Mutating a minibinder against the UPF0303 protein FDN13_05185

Our target is the UPF0303 protein FDN13_05185 from Clostridiaceae.

Target sequence: MEKLEIKLNEIEKQEKELQFDYFSSDSALKIGLIIIEKAKILSKPIAIDITKNSNKLFYYSFDGASPDNYEWIKRKNNVVNRFFRSSLYIGTKLKLINKTIEEKYLISSKEYAPFGGAFPIIIKNTGVVGTITVSGLSQEEDHNLVVESIKEYLKLLQNNKE

Starting binder: NKELEEIIKKQAELIKAIEKGEADAEELEDEYEELEERLKKYEKELLKSGGFSEEERKLFFKAHRAIQSLEYYIFEYIQGNI

Predicted complex (target, then binder):
Amino acid sequence: MEKLEIKLNEIEKQEKELQFDYFSSDSALKIGLIIIEKAKILSKPIAIDITKNSNKLFYYSFDGASPDNYEWIKRKNNVVNRFFRSSLYIGTKLKLINKTIEEKYLISSKEYAPFGGAFPIIIKNTGVVGTITVSGLSQEEDHNLVVESIKEYLKLLQNNKE
Amino acid sequence: NKELEEIIKKQAELIKAIEKGEADAEELEDEYEELEERLKKYEKELLKSGGFSEEERKLFFKAHRAIQSLEYYIFEYIQGNI
Repeated sequence: MEKLEIKLNEIEKQEKELQFDYFSSDSALKIGLIIIEKAKILSKPIAIDITKNSNKLFYYSFDGASPDNYEWIKRKNNVVNRFFRSSLYIGTKLKLINKTIEEKYLISSKEYAPFGGAFPIIIKNTGVVGTITVSGLSQEEDHNLVVESIKEYLKLLQNNKE
Repeated sequence: NKELEEIIKKQAELIKAIEKGEADAEELEDEYEELEERLKKYEKELLKSGGFSEEERKLFFKAHRAIQSLEYYIFEYIQGNI
């Protein structure tokens, strides 16, 4: 109970802090390449999807990734696109109140997976415009890989301005 | 090797329990977390010792897929989809 509340607060902070001034196809390419490099260290196959305004800007699937990863990406993205929160945030919130997404929101869990790995593309003063998503690790590892890659990207942008 | 094979065997037992409807969700989550921790520890030790041989990589990949599948099964079981 308290552990889940702490986790929700951490995710909410990530969503407030990890926002973009702008997000282009070049942003998606660079973030996608960062995710790939981090995943190579893990030696575990993943699939990566970055979509803005229903336009797929980046997709990469490691050798050994499952077609199931593609379907999980879709279900995770649907959560972000409906709730404007990361899929881990919604999953953690539902666990805290002990309800499924169908019980709480009357939508199908077969189409909406409140399961970590999809993170909103948030543009400052605009809102959520898309998703950055990983599938292939544990749900928390999927989420953390996305978050750490966004952090690295934003840090690189800051350093280049200097 | 023995640790990876034991992880895979235990995962198979948990999948069978889920498919029979005999499993408690909280116990499944605890078992999953234990198996995931064992796999992470194994991976960390191998990376420290210079990485995987081809045979170790194949077996590790099999164990990783098993643990990932277990997490998915537990989620679907809790949702009432299986």

None of these binders has been made or tested, so every structure and binding effect is a prediction.

Design 1. We begin with F52M, R57Y and F75I in the binder. F52, in a loop, has no steady contact, R57 grazes target S43, and F75, on helix 3, packs against target W72, A113, P114 and F115. The predicted verdict is a large setback. No reliable pose emerges. Losing a flat ring from that hydrophobic patch is the likeliest cause, though three mutations share the blame. The starting binder remains the running best.

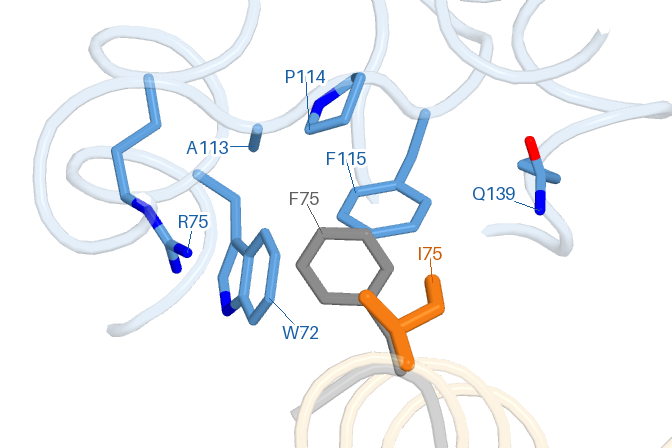
F75I beside target W72, A113, P114 and F115, with the old side chain in gray, the new one in orange and target residues in blue. The close-ups each come from a single predicted structure, whose polar contacts are dashed; the text goes by what most predictions agree on, which may be fewer bonds.

Design 2. Next come Q68L and Q79Y, both on helix 3. Q68 hydrogen-bonds to target N69 and the backbone of G136, while Q79 rests on target T100 and S109. With these mutations, predicted affinity falls sharply. The binder finds no convincing placement. Leucine cannot make glutamine's hydrogen bonds, and tyrosine may be too bulky at 79.

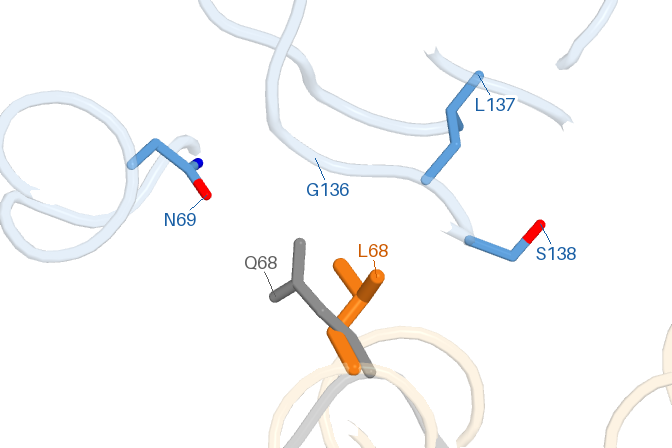
Q68L, overlaid on the earlier design's pose, near target N69, G136 and L137.

Design 3. Now take R65Y, Q79N and N81D. R65 brushes target G64 and S66, Q79 lies against target T100 and S109, and N81, in the terminal loop, hydrogen-bonds to target S109 and packs on K110. This variant is expected to lose much of its affinity. Its pose is uncertain, so we can only guess that shortening one amide and charging the other unsettles this end of the interface.

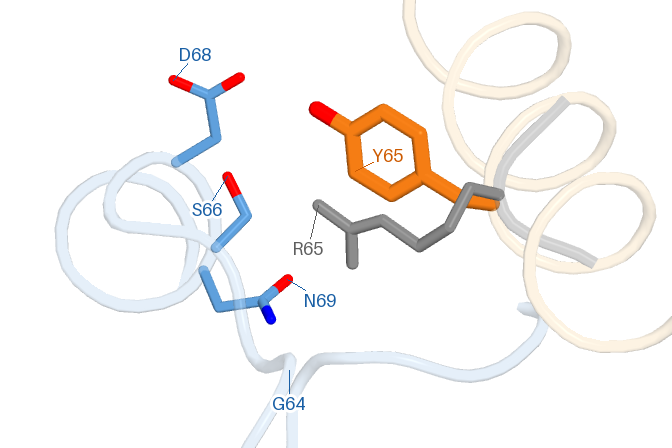
R65Y, overlaid on the earlier design's pose, near target G64, S66 and N69.

Design 4. Here we have L47F, R57Q and E76R. L47 makes no lasting contact, R57 skims target S43, and E76 forms a salt bridge with target R75. If these go in, the target is predicted to find a far looser partner. No dependable complex appears. Arginine at 76 would face another arginine, plausibly turning attraction into repulsion.

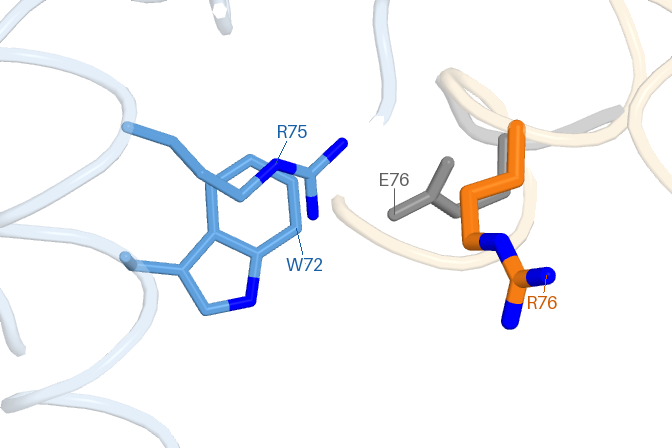
E76R, overlaid on the earlier design's pose, near target W72 and R75.

Design 5. Consider F52N, R65H and I78A. F52 has no regular partner, R65 just reaches target G64 and S66, and I78 just reaches target T100. The variant behaves as a weaker binder in the model. Neither N52 nor H65 holds a contact, A78 still grazes target T100, and binder E43 now sits near the like charge of target E141. That repulsion may contribute, as may poorer packing within the binder.

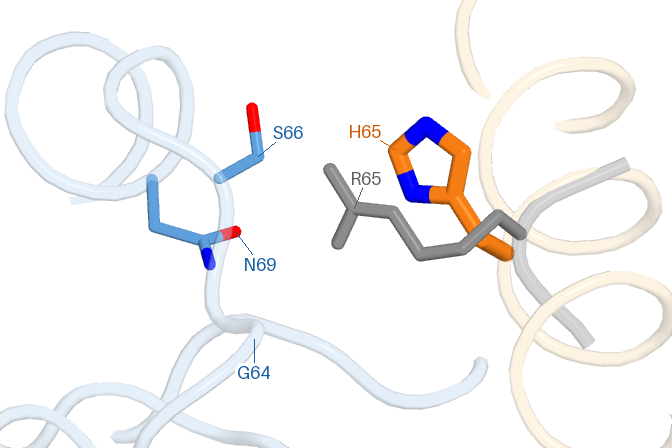
R65H near target G64, S66 and N69.

Design 6. We turn to E71R and E76Y on helix 3. E71 packs against target F115, S138 and Q139 and hydrogen-bonds to the Q139 backbone; E76 pairs with target R75. For predicted binding, the combination is very harmful. We get no trustworthy pose. Both acids are gone, and arginine, unlike a carboxylate, cannot accept a hydrogen bond from a backbone amide, which may matter at 71.

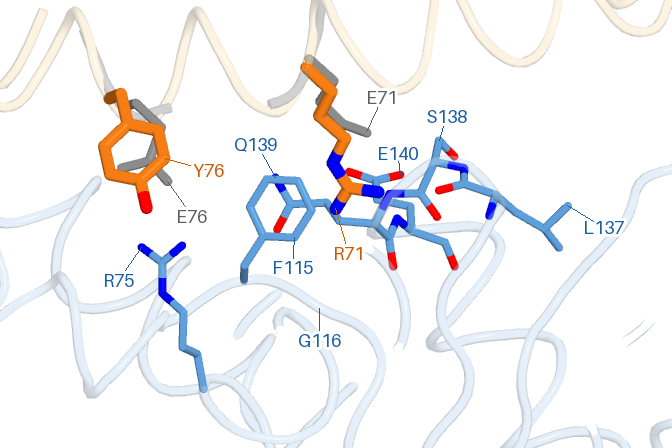
E71R and E76Y, overlaid on the earlier design's pose, near target R75, F115, S138 and Q139.

Design 7. On helix 2, we try E43P and L47V. E43 makes a salt bridge with target K44, and L47 has no steady contact. In sum, the prediction is a setback. Neither new residue engages the target, and binder K40 stops packing on target E141. Proline removes the charge and probably distorts the helix too.

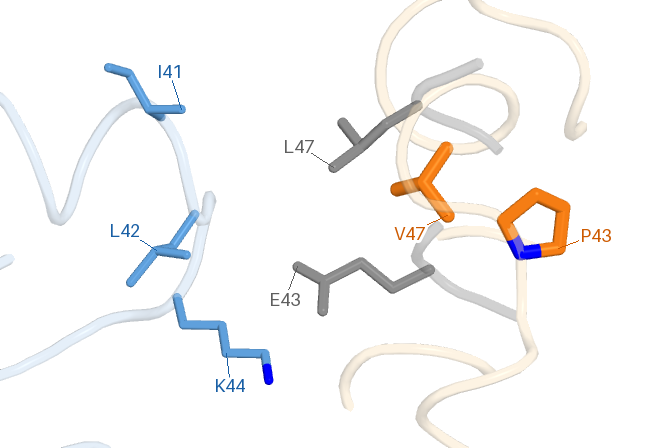
E43P and L47V near target I41, L42 and K44.

Design 8. The next pair is E36D and Y72H. E36, on helix 2, hydrogen-bonds to target S138 but lies near the like-charged E141. Y72 packs on target W72 and F115 and hydrogen-bonds to S135. Through these mutations, computed affinity rises. Both hydrogen bonds disappear and the like charge remains, but H72 keeps the aromatic packing, and binder E76 now packs on target W72. A smaller ring may let the helix settle more snugly, though we cannot separate the two mutations. Both carry forward in the new running best.

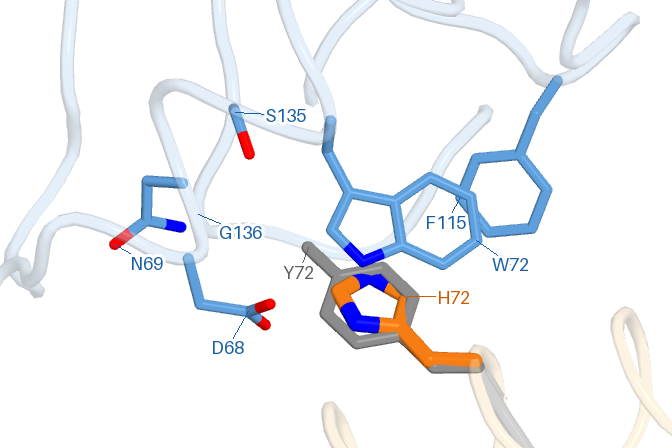
Y72H near target W72, F115 and S135.

Design 9. On that background we make H64Y, E71D and Q79N. H64 packs on target K44 and L137 and hydrogen-bonds to the G136 backbone. E71 holds target F115, S138 and Q139, and Q79 meets target T100 and S109. This variant is predicted to lose a great deal of affinity. Y64 keeps its packing but shifts its hydrogen bonding to target E141 and the S138 backbone. D71 retains only target F115, while N79 keeps its neighbors. Losing the hold on target Q139 may be the cost here.

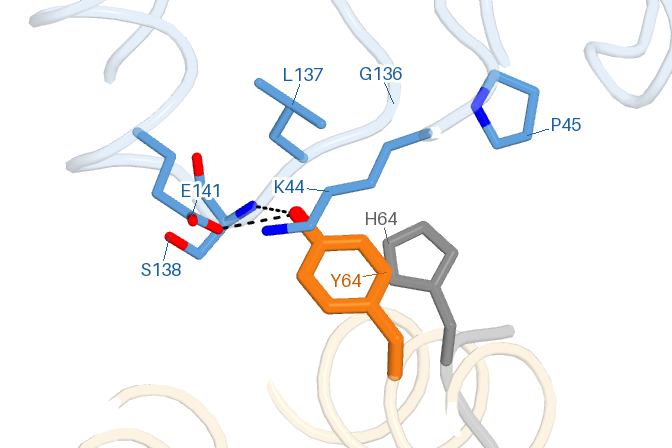
H64Y near target K44, L137, S138 and E141.

Design 10. Now for E71T and F75Y. E71 reaches the target's Q139 backbone, and F75 fills the patch formed by target W72, A113, P114 and F115. With these built in, the target should find a much looser partner, by prediction. T71 only grazes target F115, and Y75 loses target A113. Threonine is probably too short, and tyrosine's hydroxyl may fit poorly in a nonpolar site.

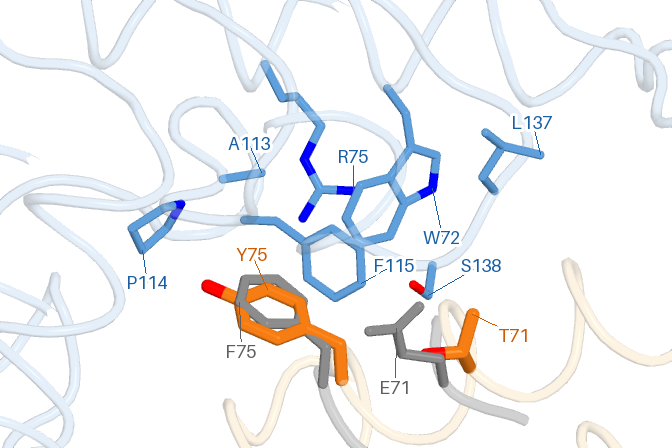
F75Y and E71T near target W72, A113, P114, F115 and S138.

Design 11. Here H64Y is paired with H72F. H64 contacts target K44, G136 and L137, and H72 lies on target W72 and F115. The variant is modelled as a badly compromised binder. F72 keeps both aromatic partners and Y64 bonds to the target's G136 backbone, but Y64 loses target L137. Binder K40 and F60 also stop packing on target E141 and K44, respectively. Enlarging both rings may push the binder out of register.

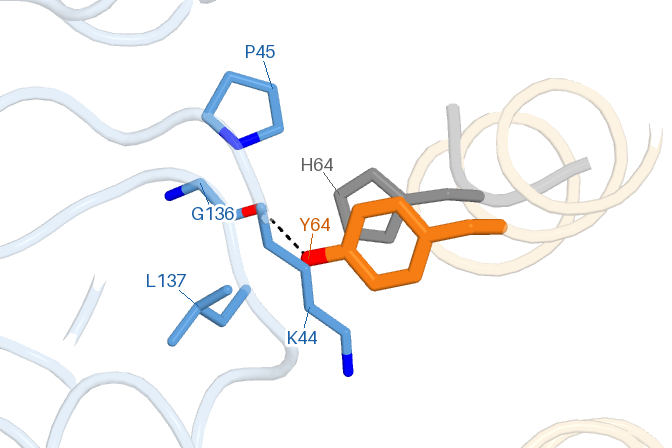
H64Y near target K44, G136 and L137.

Design 12. Take R57K, H64Y and E71D. R57 has no steady contact, H64 sits against target K44, G136 and L137, and E71 against target F115, S138 and Q139. For predicted binding, this set is beneficial. K57 merely brushes target I41. Y64 gives up the backbone hydrogen bond but spreads over target L42, K44, P45 and L137. D71 packs on target F115 and Q139, bonding to both the backbone and side chain of Q139. Binder Y32 and D36 engage target S138, although D36 also nears the acidic E140.

Notice that design 9 also had Y64 and D71, but with N79 and the original R57. The pair's fit therefore seems to depend on Q79, K57 or both. All three mutations join the running best.

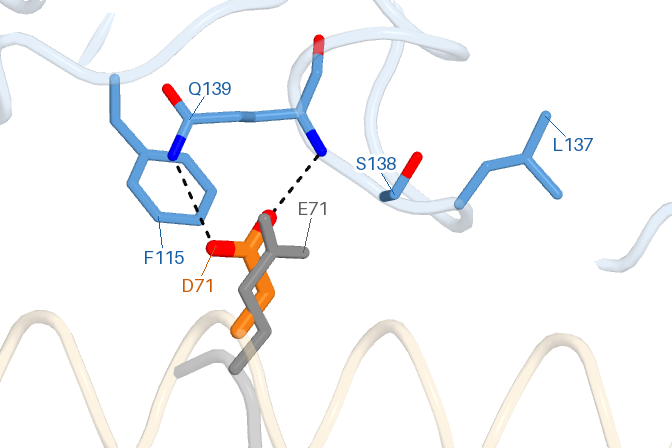
E71D near target F115, S138 and Q139.

Design 13. Next are A23G and Q68S. A23 lies in a loop with no steady contact; Q68 hydrogen-bonds to target N69 and the G136 backbone and packs on G136 and L137. The computed result is a setback. S68 bonds to the backbone of target G136 and L137 but loses N69, presumably for lack of reach. Binder Y64 and D71 gain contacts with target E141 and S138, respectively, while binder Y32 and D36 let go of S138.

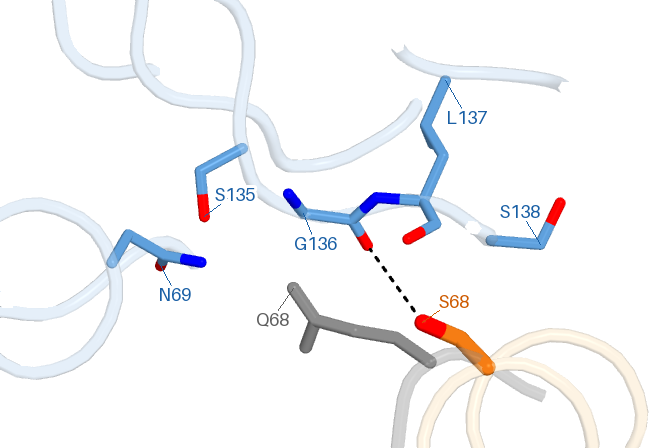
Q68S near target N69, G136 and L137.

Design 14. We move to E43Q and N81L. E43 packs on target L42 and pairs with K44, and N81 hydrogen-bonds to target S109 and rests on K110. With this pair, predicted affinity drops steeply. No credible pose is found. Glutamine cannot form the salt bridge, nor leucine the hydrogen bond, so the binder may lose an anchor at each end.

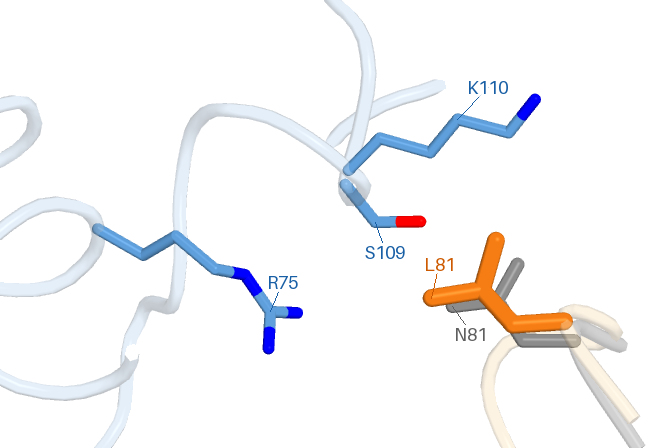
N81L near target S109 and K110.

Design 15. Back on helix 2, we make E29M and E33D. E29 and E33 form salt bridges with target K95 and K3, respectively. The variant is expected to lose affinity heavily. M29 scarcely reaches target K95, D33 has no stable contact, and binder Y32 leaves target S138. These lysines seem to need partners with both negative charge and reach.

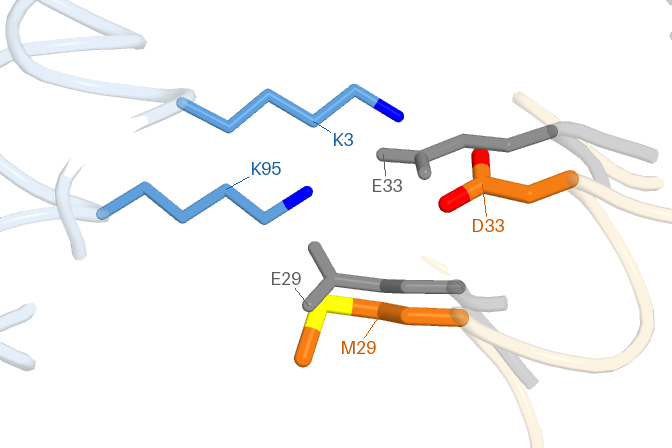
E29M and E33D near target K3 and K95.

Design 16. Now consider Y64H and H72N. Y64 covers target L42, K44, P45 and L137, and H72 packs on target W72 and F115. If we install both, the model gives the target a far looser partner. H64 keeps only target K44 from that group and turns toward E141, while N72 retains its neighbors. Binder F61 gains target S43, but helix 2 loses contacts with target S138 and E141. In this setting, the smaller side chains probably fill the interface less well.

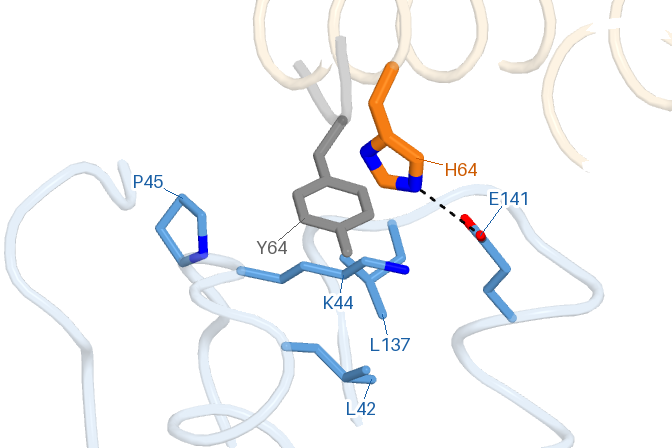
Y64H near target L42, K44, P45, L137 and E141.

Design 17. Here are F52I and D71L. F52 now packs on target L42, and D71 lies against target F115 while hydrogen-bonding to Q139. The variant behaves as a much weaker binder in the prediction. I52 has no steady contact, and L71 keeps only target F115. Binder E29 also loses target K95, and binder Y32 and D36 lose target S138. Leucine cannot replace the polar link to target Q139, which may help position the whole binder.

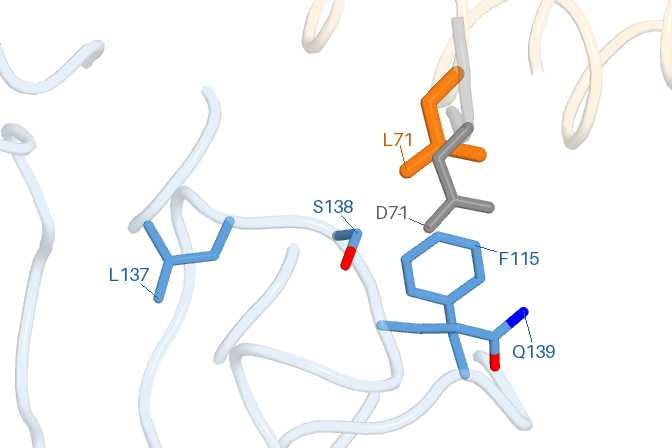
D71L near target F115, S138 and Q139.

Design 18. We combine A23G, E43S and Q68S. A23 has no regular partner, E43 contacts target L42 and K44, and Q68 contacts target N69, G136 and L137. For predicted binding, the combination is harmful. S43 loses the salt bridge, and S68 again bonds to the target backbone while missing N69. Binder L47 gains target L42, but binder I67 loses target S138. Short serines apparently fail to replace the longer side chains, and glycine may loosen its loop.

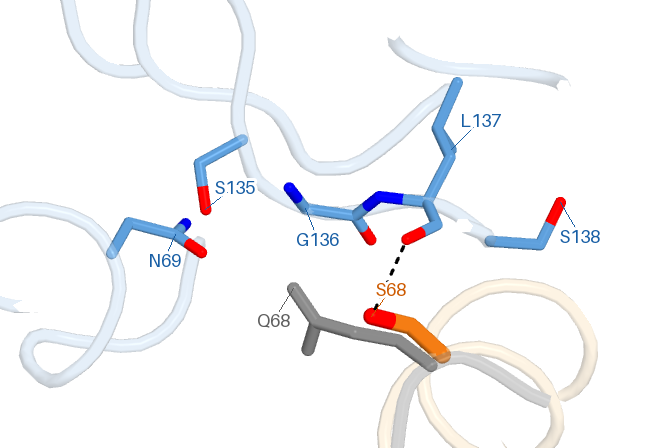
Q68S near target N69, G136 and L137.

The best overall is design 12, carrying E36D, R57K, H64Y, E71D and Y72H. It is predicted to bind far better than the starting binder, and its interface is modelled with confidence.

Final binder: NKELEEIIKKQAELIKAIEKGEADAEELEDEYEELDERLKKYEKELLKSGGFSEEEKKLFFKAYRAIQSLDHYIFEYIQGNI

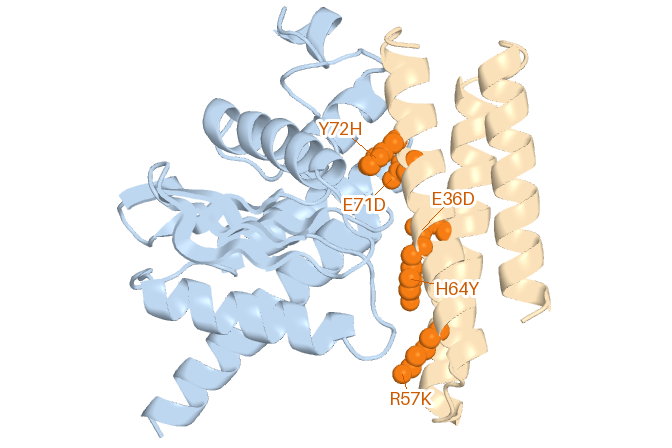
The final complex, with the target in pale blue, the binder in pale orange and side chains that differ from the start as orange spheres.

So what does this target want? Since mutations always came in groups, our conclusions about single positions are inferences. The predictions favor a helix 3 that alternates rings with polar anchors. They favor phenylalanine at binder position 75 and histidine at 72 against target W72 and F115. Tyrosine at 64 suits the surface around target L42, K44, P45 and L137, but only in the right company. Between the rings, they favor glutamine at 68, reaching target N69 and G136, and an acid at 71 that can hydrogen-bond to target Q139.

Around that core, the predictions favor binder glutamates at 29, 33, 43 and 76, facing target K95, K3, K44 and R75, respectively. They also favor keeping binder Q79 and N81 near target S109, and binder Y32 and D36 against target S138. They argue against removing or reversing those charges, replacing polar anchors with leucine, shortening Q68 or Q79, and putting proline in helix 2. And as position 64 shows, the same mutation can appear in both better and worse predicted binders, so judge it together with its companions.